The target was a phage head-tail adaptor from the Terrabacteria group, or possibly one domain of it: MALNKFSPEQFNRQAQFGTALPTINPNTGASGTQFKPQFVLWCMPYTRTNTQNVSLLGTDFEDTIQIVIRHNPLIDKGLLVQYQDQLYQIVNLSLDDSNQIVTYDILTLQINERVGKKHG

The starting design was a 71-residue minibinder: GPNPYMVEFEILDETDDGAEVELWIYRRKSDEPVREVTVTMTAKQLAEFFEANRAGNYDEVQRIIEEAEAQ

Predicted complex (target, then binder):
Amino acid sequence: MALNKFSPEQFNRQAQFGTALPTINPNTGASGTQFKPQFVLWCMPYTRTNTQNVSLLGTDFEDTIQIVIRHNPLIDKGLLVQYQDQLYQIVNLSLDDSNQIVTYDILTLQINERVGKKHG
Amino acid sequence: GPNPYMVEFEILDETDDGAEVELWIYRRKSDEPVREVTVTMTAKQLAEFFEANRAGNYDEVQRIIEEAEAQ
Repeated sequence: MALNKFSPEQFNRQAQFGTALPTINPNTGASGTQFKPQFVLWCMPYTRTNTQNVSLLGTDFEDTIQIVIRHNPLIDKGLLVQYQDQLYQIVNLSLDDSNQIVTYDILTLQINERVGKKHG
Repeated sequence: GPNPYMVEFEILDETDDGAEVELWIYRRKSDEPVREVTVTMTAKQLAEFFEANRAGNYDEVQRIIEEAEAQ
């Protein structure tokens, strides 16, 4: 009997996936962007060990987080992710395939500082 | 109270006053959806649905789905 690395009950947080739409601030005329959700999936946080965190110091992944979703072929690195009131870009997408019936995607997320902070 | 169901969804098509959405409804202890349904929601229903689903308020999510199915 194969042991699942992730149980279904652990997928108890939400992530919104979508795109950025251009906006104009009506008060200043300044250009901006607004997040437009297209998908909502449940996810779980993937916690790195202290050793893993130390190995990332000085790399592009130093300030990233990871989440896990059930495999969804519509998700790709071109989507933005709103998670826990922050907007992220996907900097890595890897498949967790260990001969399980259920396949998972592990997403590495980096805060997106170029899009306006919008919830919801 | 505990929420026995979880809802994932995709916005398929936006209309003048809402959206068509495809819903995947899961039991908490299963990786397979128990129900897949497509409904058209008004803009008000969609806004309420986003908020209820984000909050994990499945009773409200279920009410909105049923309302949308009935219209």

The site centered on the target strand running from P37 to W42. The binder's first strand lay alongside it, with backbone hydrogen bonds from binder V7, F9 and I11 to target W42, V40 and Q38, respectively. Binder E8 in that strand and D31 in a loop both formed salt bridges with target R70, while the binder's first helix reached target Q14 through N53 and R54. All structures and outcomes described here reflect how a predictive model saw the interface, and none was measured in a laboratory.

Each candidate carried substitutions in the parent sequence, meaning the best binder design up to that point.

## Candidate 1: E10Q

E10Q left predicted affinity about the same, and the parent sequence was kept. In the binder's first strand, glutamate had rested against target F39. Glutamine did likewise and also reached target L74, but neither the added contact nor the loss of charge made an evident difference.

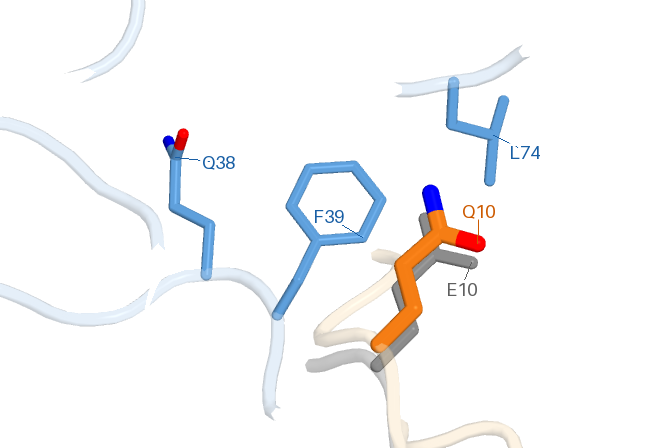
E10Q beside target Q38, F39 and L74, with the old side chain in gray, the new one in orange and target residues in blue. Each close-up shows one of several predicted models, with close polar atoms joined by dashes; the description keeps to bonds found in a majority of the models.

## Candidate 2: V7L+E10K+N53R

V7L+E10K+N53R was predicted to diminish binding greatly. In the parent, strand residues V7 and E10 had met target W42 and F39, and helix residue N53 had hydrogen-bonded to target Q14. The candidate, bulkier and more positive, could not be placed reliably on the target, so no new contacts were available to explain the loss.

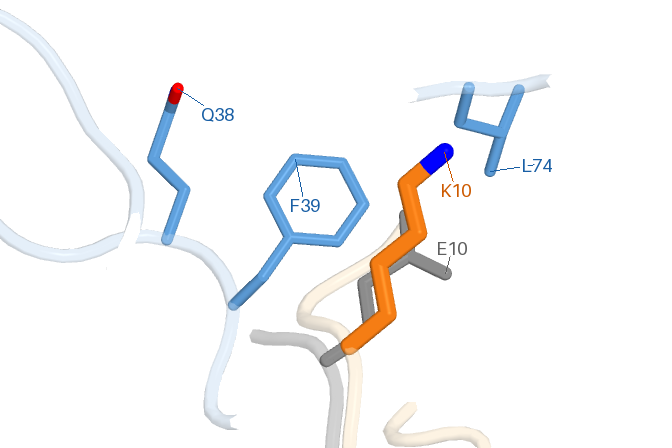
E10K with target Q38, F39 and L74.

## Candidate 3: E14D+D31T+N53L

Computed binding went down sharply with E14D+D31T+N53L, and no dependable complex emerged. The substitutions shortened the strand acid that had paired with target K36, removed the loop charge facing target R70, and put a hydrocarbon where an amide had bonded to target Q14. Any of these polar changes could have contributed.

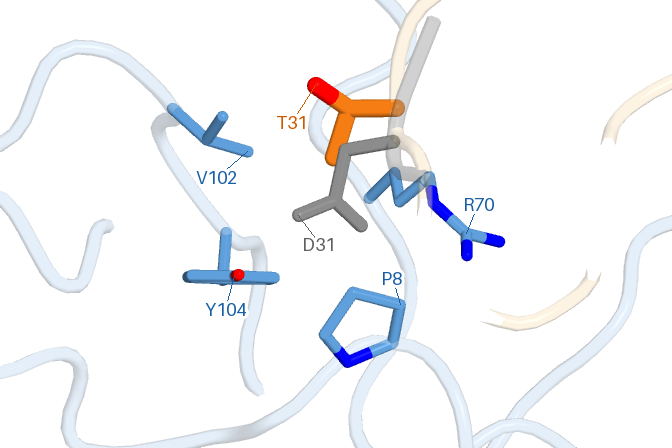
D31T laid onto the parent's pose, with target P8, R70, V102 and Y104.

## Candidate 4: N53V

N53V alone made the modelled interaction much weaker, leaving the binder's position uncertain. Asparagine had hydrogen-bonded to target Q14 through both backbone and side chain, whereas valine has no polar side-chain group. Asparagine thus appeared important at this helix position, although its role could have been the contact itself or the local shape of the binder.

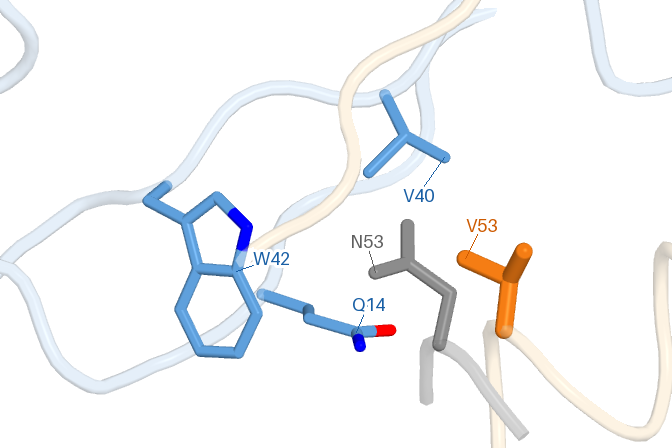
N53V with target Q14, V40 and W42.

## Candidate 5: E8R+E10V+R54T

E8R+E10V+R54T was computed to be highly unfavorable and gave no trustworthy bound arrangement. Binder E8 had paired with target R70, E10 had touched target F39, and R54 had paired with target D85. An arginine at position 8 may have repelled target R70, but that effect could not be separated from the other two substitutions.

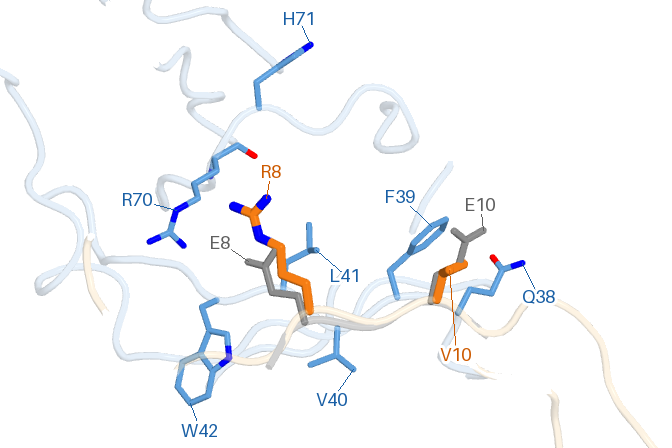
E8R and E10V laid onto the parent's pose, with target Q38 through W42, R70 and H71.

## Candidate 6: F9S

F9S was predicted to boost binding, and this candidate became the parent sequence. Serine preserved the backbone hydrogen bond to target V40 while giving up the ring's packing against that residue. The salt bridge from binder E8 to target R70 also disappeared. Lost contacts did not explain a gain, but one possibility was that a small side chain let the two strands settle together more comfortably.

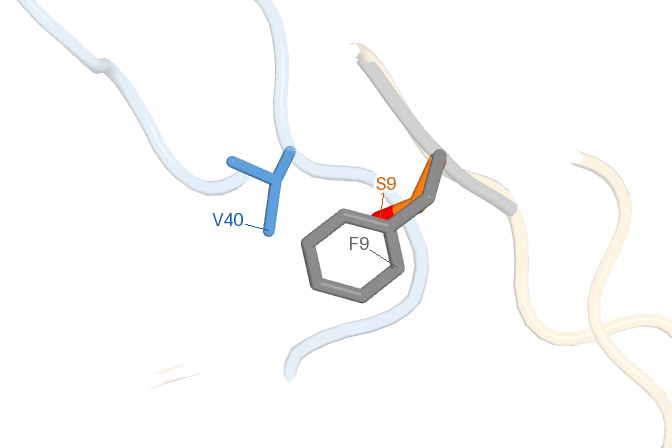
F9S next to target V40.

## Candidate 7: S9M+K29M+S30Q

Predicted affinity was lower with S9M+K29M+S30Q. Methionine at position 9 restored packing against target V40. In the binder loop, M29 touched target E9 as lysine had, though without the complementary charge, and Q30 lacked the backbone hydrogen bond that serine had made to target R70. Either renewed bulk in the strand or poorer polar contact in the loop might have been responsible.

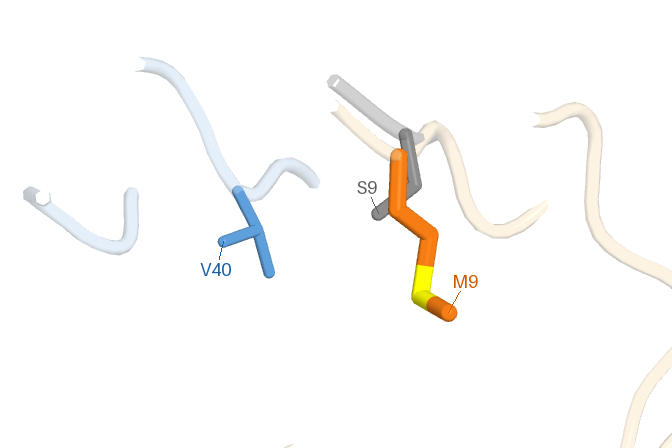
S9M next to target V40.

## Candidate 8: M6I+E14Y+N53Y

With M6I+E14Y+N53Y, the modelled interaction got far weaker. Binder I6 kept contact with target W42 but lost target N12. Binder Y14 exchanged a salt bridge to target K36 for packing there and a hydrogen bond to the backbone of target P37. From the helix, Y53 spread across target Q14, V40 and W42. The added aromatic contacts evidently did not offset whatever these substitutions cost.

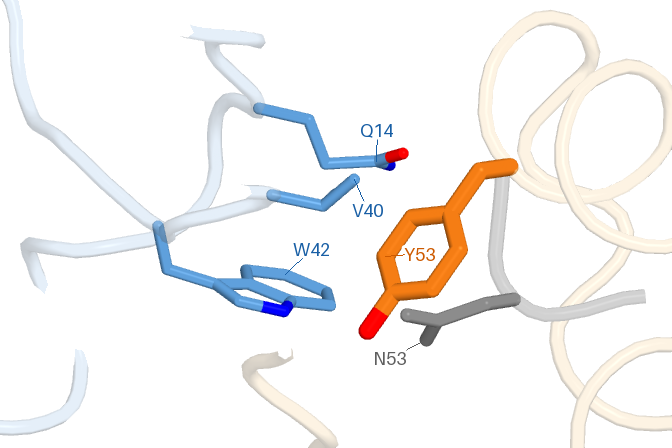
N53Y with target Q14, V40 and W42.

## Candidate 9: M6P+V7A+Y26F

M6P+V7A+Y26F sent computed binding steeply down, and the binder found no convincing placement. Binder M6 and V7 had both engaged target W42, while Y26, in the second strand, had leaned on target R70. Proline lacks a backbone amide hydrogen and often distorts strands, which made M6P a plausible but unproven cause.

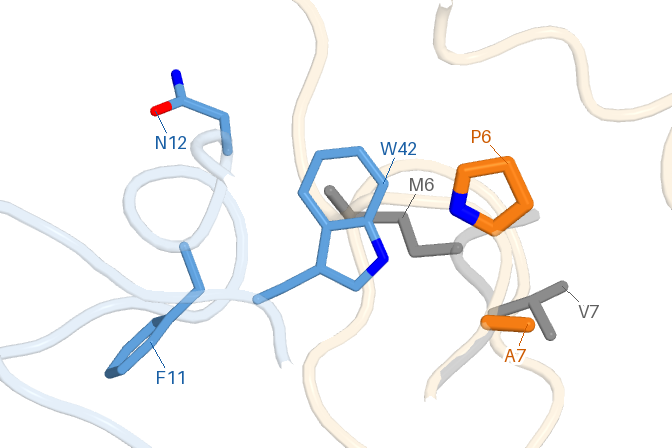
M6P and V7A laid onto the parent's pose, with target F11, N12 and W42.

## Candidate 10: K29F+S30G+R54L

The combination K29F+S30G+R54L was computed to be unfavorable. Loop position 29 shifted its contact from target E9 to P8, and G30 retained the backbone hydrogen bond to target R70. In the helix, leucine pressed against target Q14, which arginine had only grazed. Replacing charged side chains with hydrophobic ones may have suited these partly polar surroundings poorly.

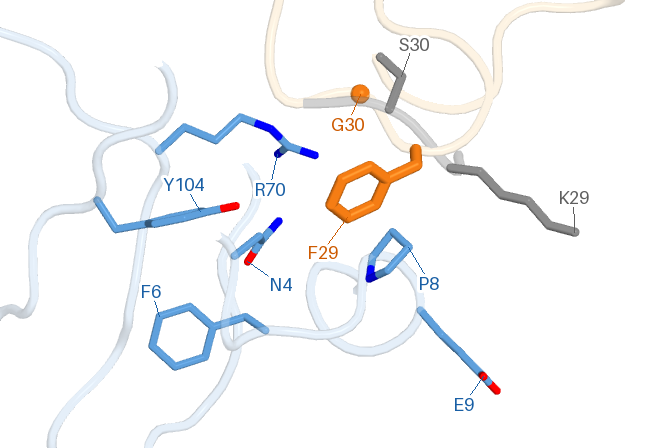
K29F and S30G with target N4, F6, P8, E9, R70 and Y104.

## Candidate 11: S9Y

Predicted affinity was much lower after S9Y. Tyrosine kept the backbone hydrogen bond to target V40 and added side-chain packing there, but binder F50 lost its own contact with that valine. This single substitution supported the inference from F9S that a large ring at position 9 crowded the interface, even while making a contact of its own.

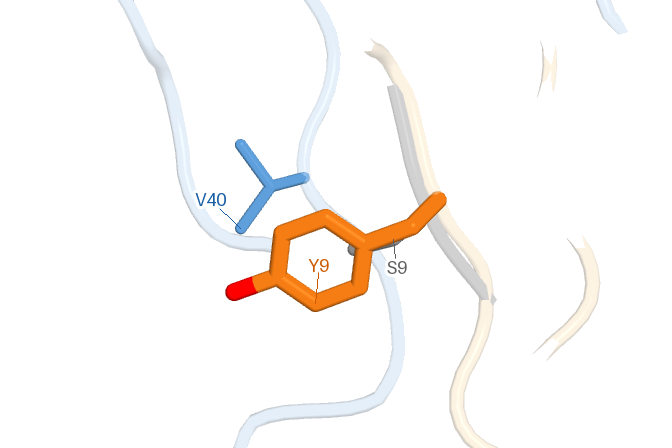
S9Y next to target V40.

## Candidate 12: M6L+S9F+R28H

M6L+S9F+R28H was predicted to diminish binding severely. Binder L6 touched target W42 but no longer N12, and loop residue H28 made fuller contact with target E9. Phenylalanine at position 9 again lay against target V40. The result agreed with a preference for a small residue there, although the other substitutions may have shared the blame.

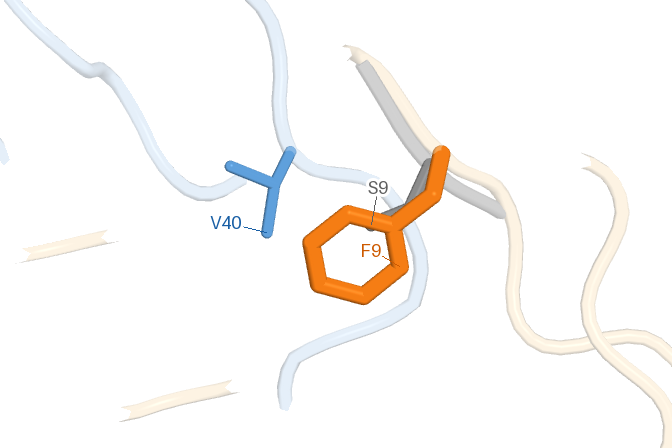
S9F next to target V40.

## Candidate 13: E10Q

E10Q, now in the parent carrying S9, left computed binding essentially level and was not retained. Both side chains lay against target F39. The salt bridge between binder E8 and target R70 returned without a clear benefit, suggesting that this particular pairing was not decisive.

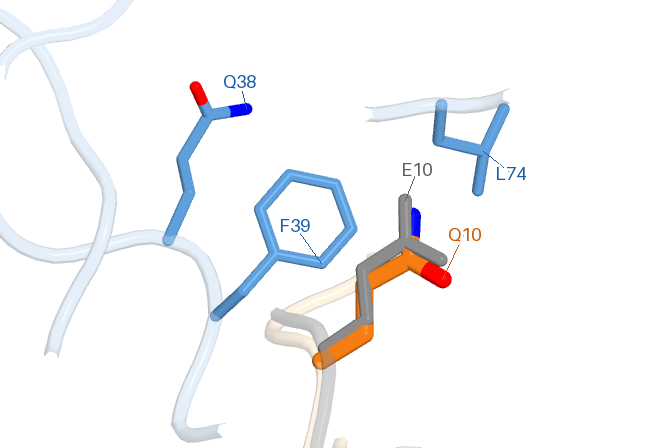
E10Q with target Q38, F39 and L74.

## Candidate 14: V7P+E10D+R28P

The modelled interaction got weaker with V7P+E10D+R28P. Binder P7 still made a backbone hydrogen bond to target W42, D10 still met target F39, and P28 gained a backbone bond to target E9. These contacts did not account for the decline. Prolines in the strand and loop may have imposed backbone strain.

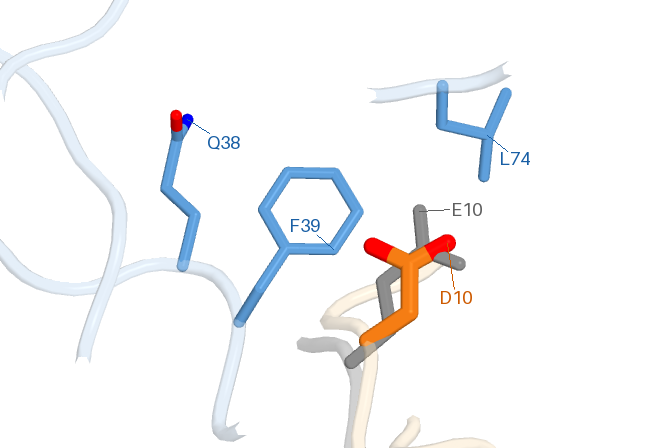
E10D with target Q38, F39 and L74.

## Candidate 15: V7L+R28K+D31G

Computed binding went down with V7L+R28K+D31G. Binder L7 preserved the backbone bond to target W42, and K28 stayed as peripheral as arginine had been. Glycine at loop position 31, however, gave up the salt bridge to target R70, the hydrogen bond to target Y104 and most of the nearby packing. That missing side chain was the likeliest cause, though it was not tested alone.

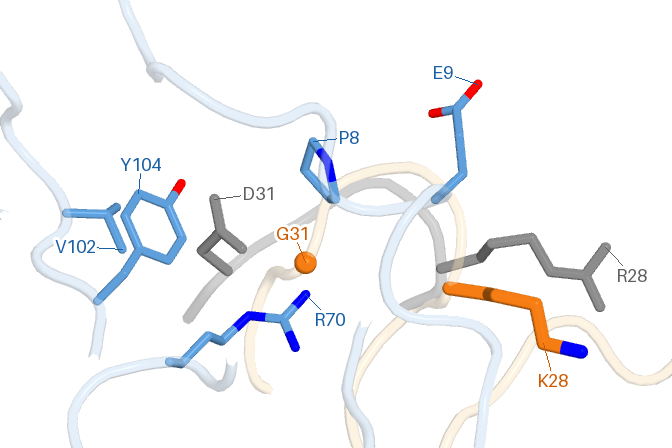
D31G and R28K with target P8, E9, R70, V102 and Y104.

## Candidate 16: K29D+S30G+L46W

Predicted affinity was higher with K29D+S30G+L46W, and all three substitutions entered the parent sequence. Binder D29 largely withdrew from target E9, as might be expected of like charges, while G30 kept the backbone bond to target R70. Helix position 46 made no lasting target contact as either leucine or tryptophan.

Elsewhere, binder I11 gained packing against target P37 and Q38, while the links from binder M6, E14 and N53 to target N12, K36 and Q14, respectively, were lost. The benefit may have come indirectly, from a change in how the binder sat, and could not be assigned to one substitution.

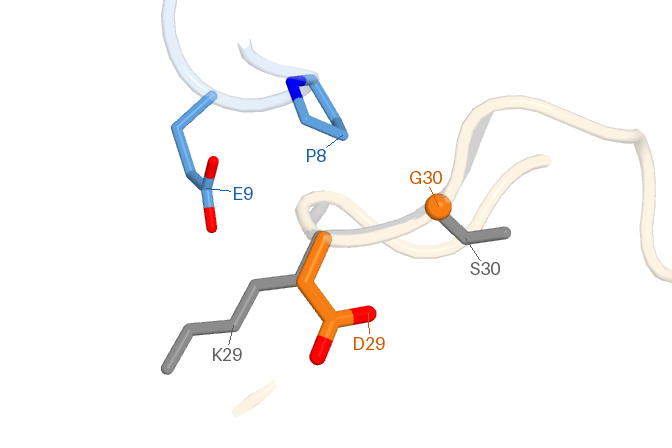
S30G and K29D with target P8 and E9.

## Candidate 17: E10Q

In the new parent, E10Q was computed to be roughly neutral, so glutamate stayed. Contact with target F39 persisted. The similar behavior of acid and amide in three backgrounds suggested that this strand position used the shape they share and had little need for charge.

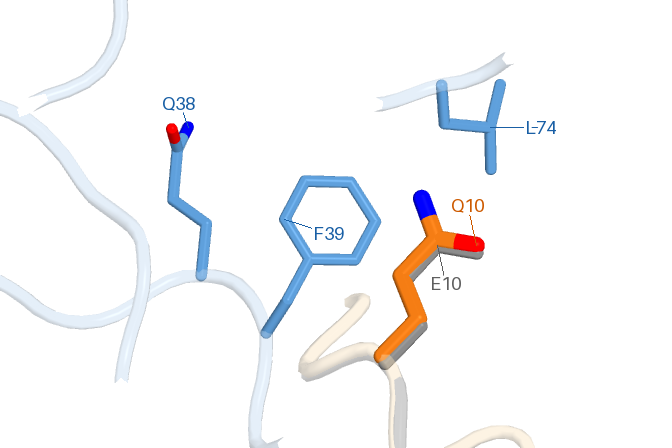
E10Q alongside target Q38, F39 and L74.

## Candidate 18: I11F+R28N+R54S

I11F+R28N+R54S made the modelled interaction far weaker, with no reliable docking geometry. Binder I11 had fitted against target P37 and Q38 while bonding to the Q38 backbone, R54 had touched target Q14, and R28 had been marginal. A rigid phenyl ring might have disturbed the strand pairing, but the loss of either arginine could also have mattered.

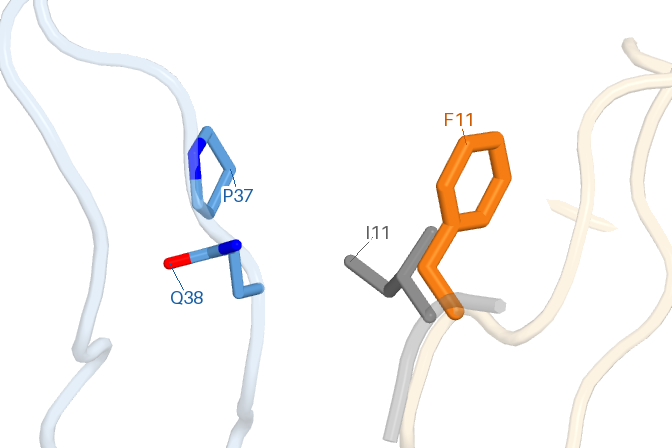
I11F laid onto the parent's pose, with target P37 and Q38.

## Candidate 19: M6V+D31I+F50K

Computed binding went up with M6V+D31I+F50K, and the candidate became the parent sequence. Binder V6 only brushed target W42, and helix position 50 lost its contact with target V40. At position 31, isoleucine replaced aspartate's polar bonds with packing against target T103 and Y104. Target R70, no longer paired with D31, formed a salt bridge with binder E8 and a hydrogen bond to the backbone of binder R28. A hydrophobic side chain may have suited the Y104 ring while R70 found other partners, but none of the substitutions was tested separately.

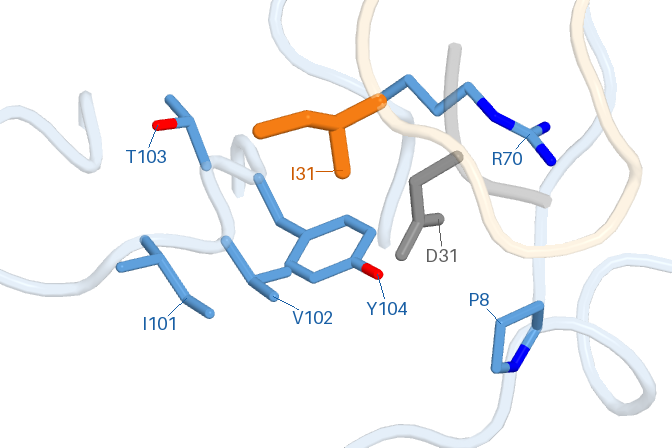
D31I with target P8, R70, I101, V102, T103 and Y104.

## The final design and the target's preferences

Candidate 19 was the best design overall, with far higher predicted affinity than the start: GPNPYVVESEILDETDDGAEVELWIYRRDGIEPVREVTVTMTAKQWAEFKEANRAGNYDEVQRIIEEAEAQ

It carried M6V+F9S+K29D+S30G+D31I+L46W+F50K, and its interface was predicted with confidence.

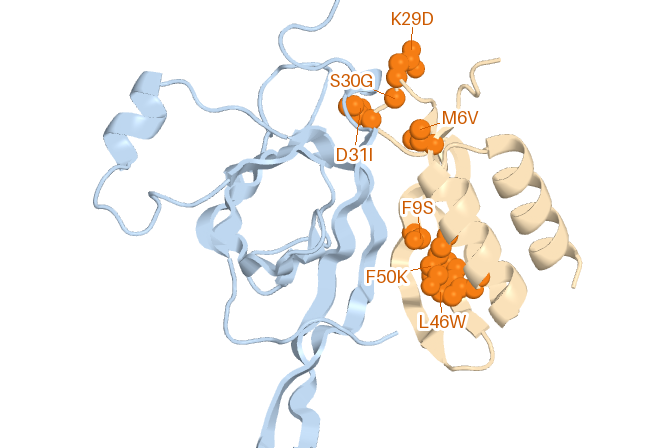
The whole final complex, with the target in pale blue, the binder in pale orange and side chains that differ from the start as orange spheres.

The predictions favored a binder whose first strand, at positions 7 to 11, hydrogen-bonded along target Q38 to W42. The clearest side-chain preference was for a small residue, serine, at position 9 opposite target V40. Around it, the favored design had glutamate at 8 toward target L41 and R70, and an aliphatic isoleucine at 11 against target P37 and Q38. Glutamate and glutamine served about equally at 10. From the second strand, aromatic W24 covered target F39, L41 and L74, and Y26 lay against target R70, although neither was probed alone.

In the loop, the predictions favored backbone hydrogen bonds from binder positions 28 and 30 to target R70, together with a side chain at 31 able to reach target Y104, isoleucine in the best design. They weighed most directly against aromatic residues at 9 and valine in place of N53, and every candidate that replaced that asparagine fared far worse. Less certainly, because the evidence came from combined substitutions, they also disfavored proline in the pairing strand, positive charge at 8 or 10, phenylalanine at 11 and glycine at 31.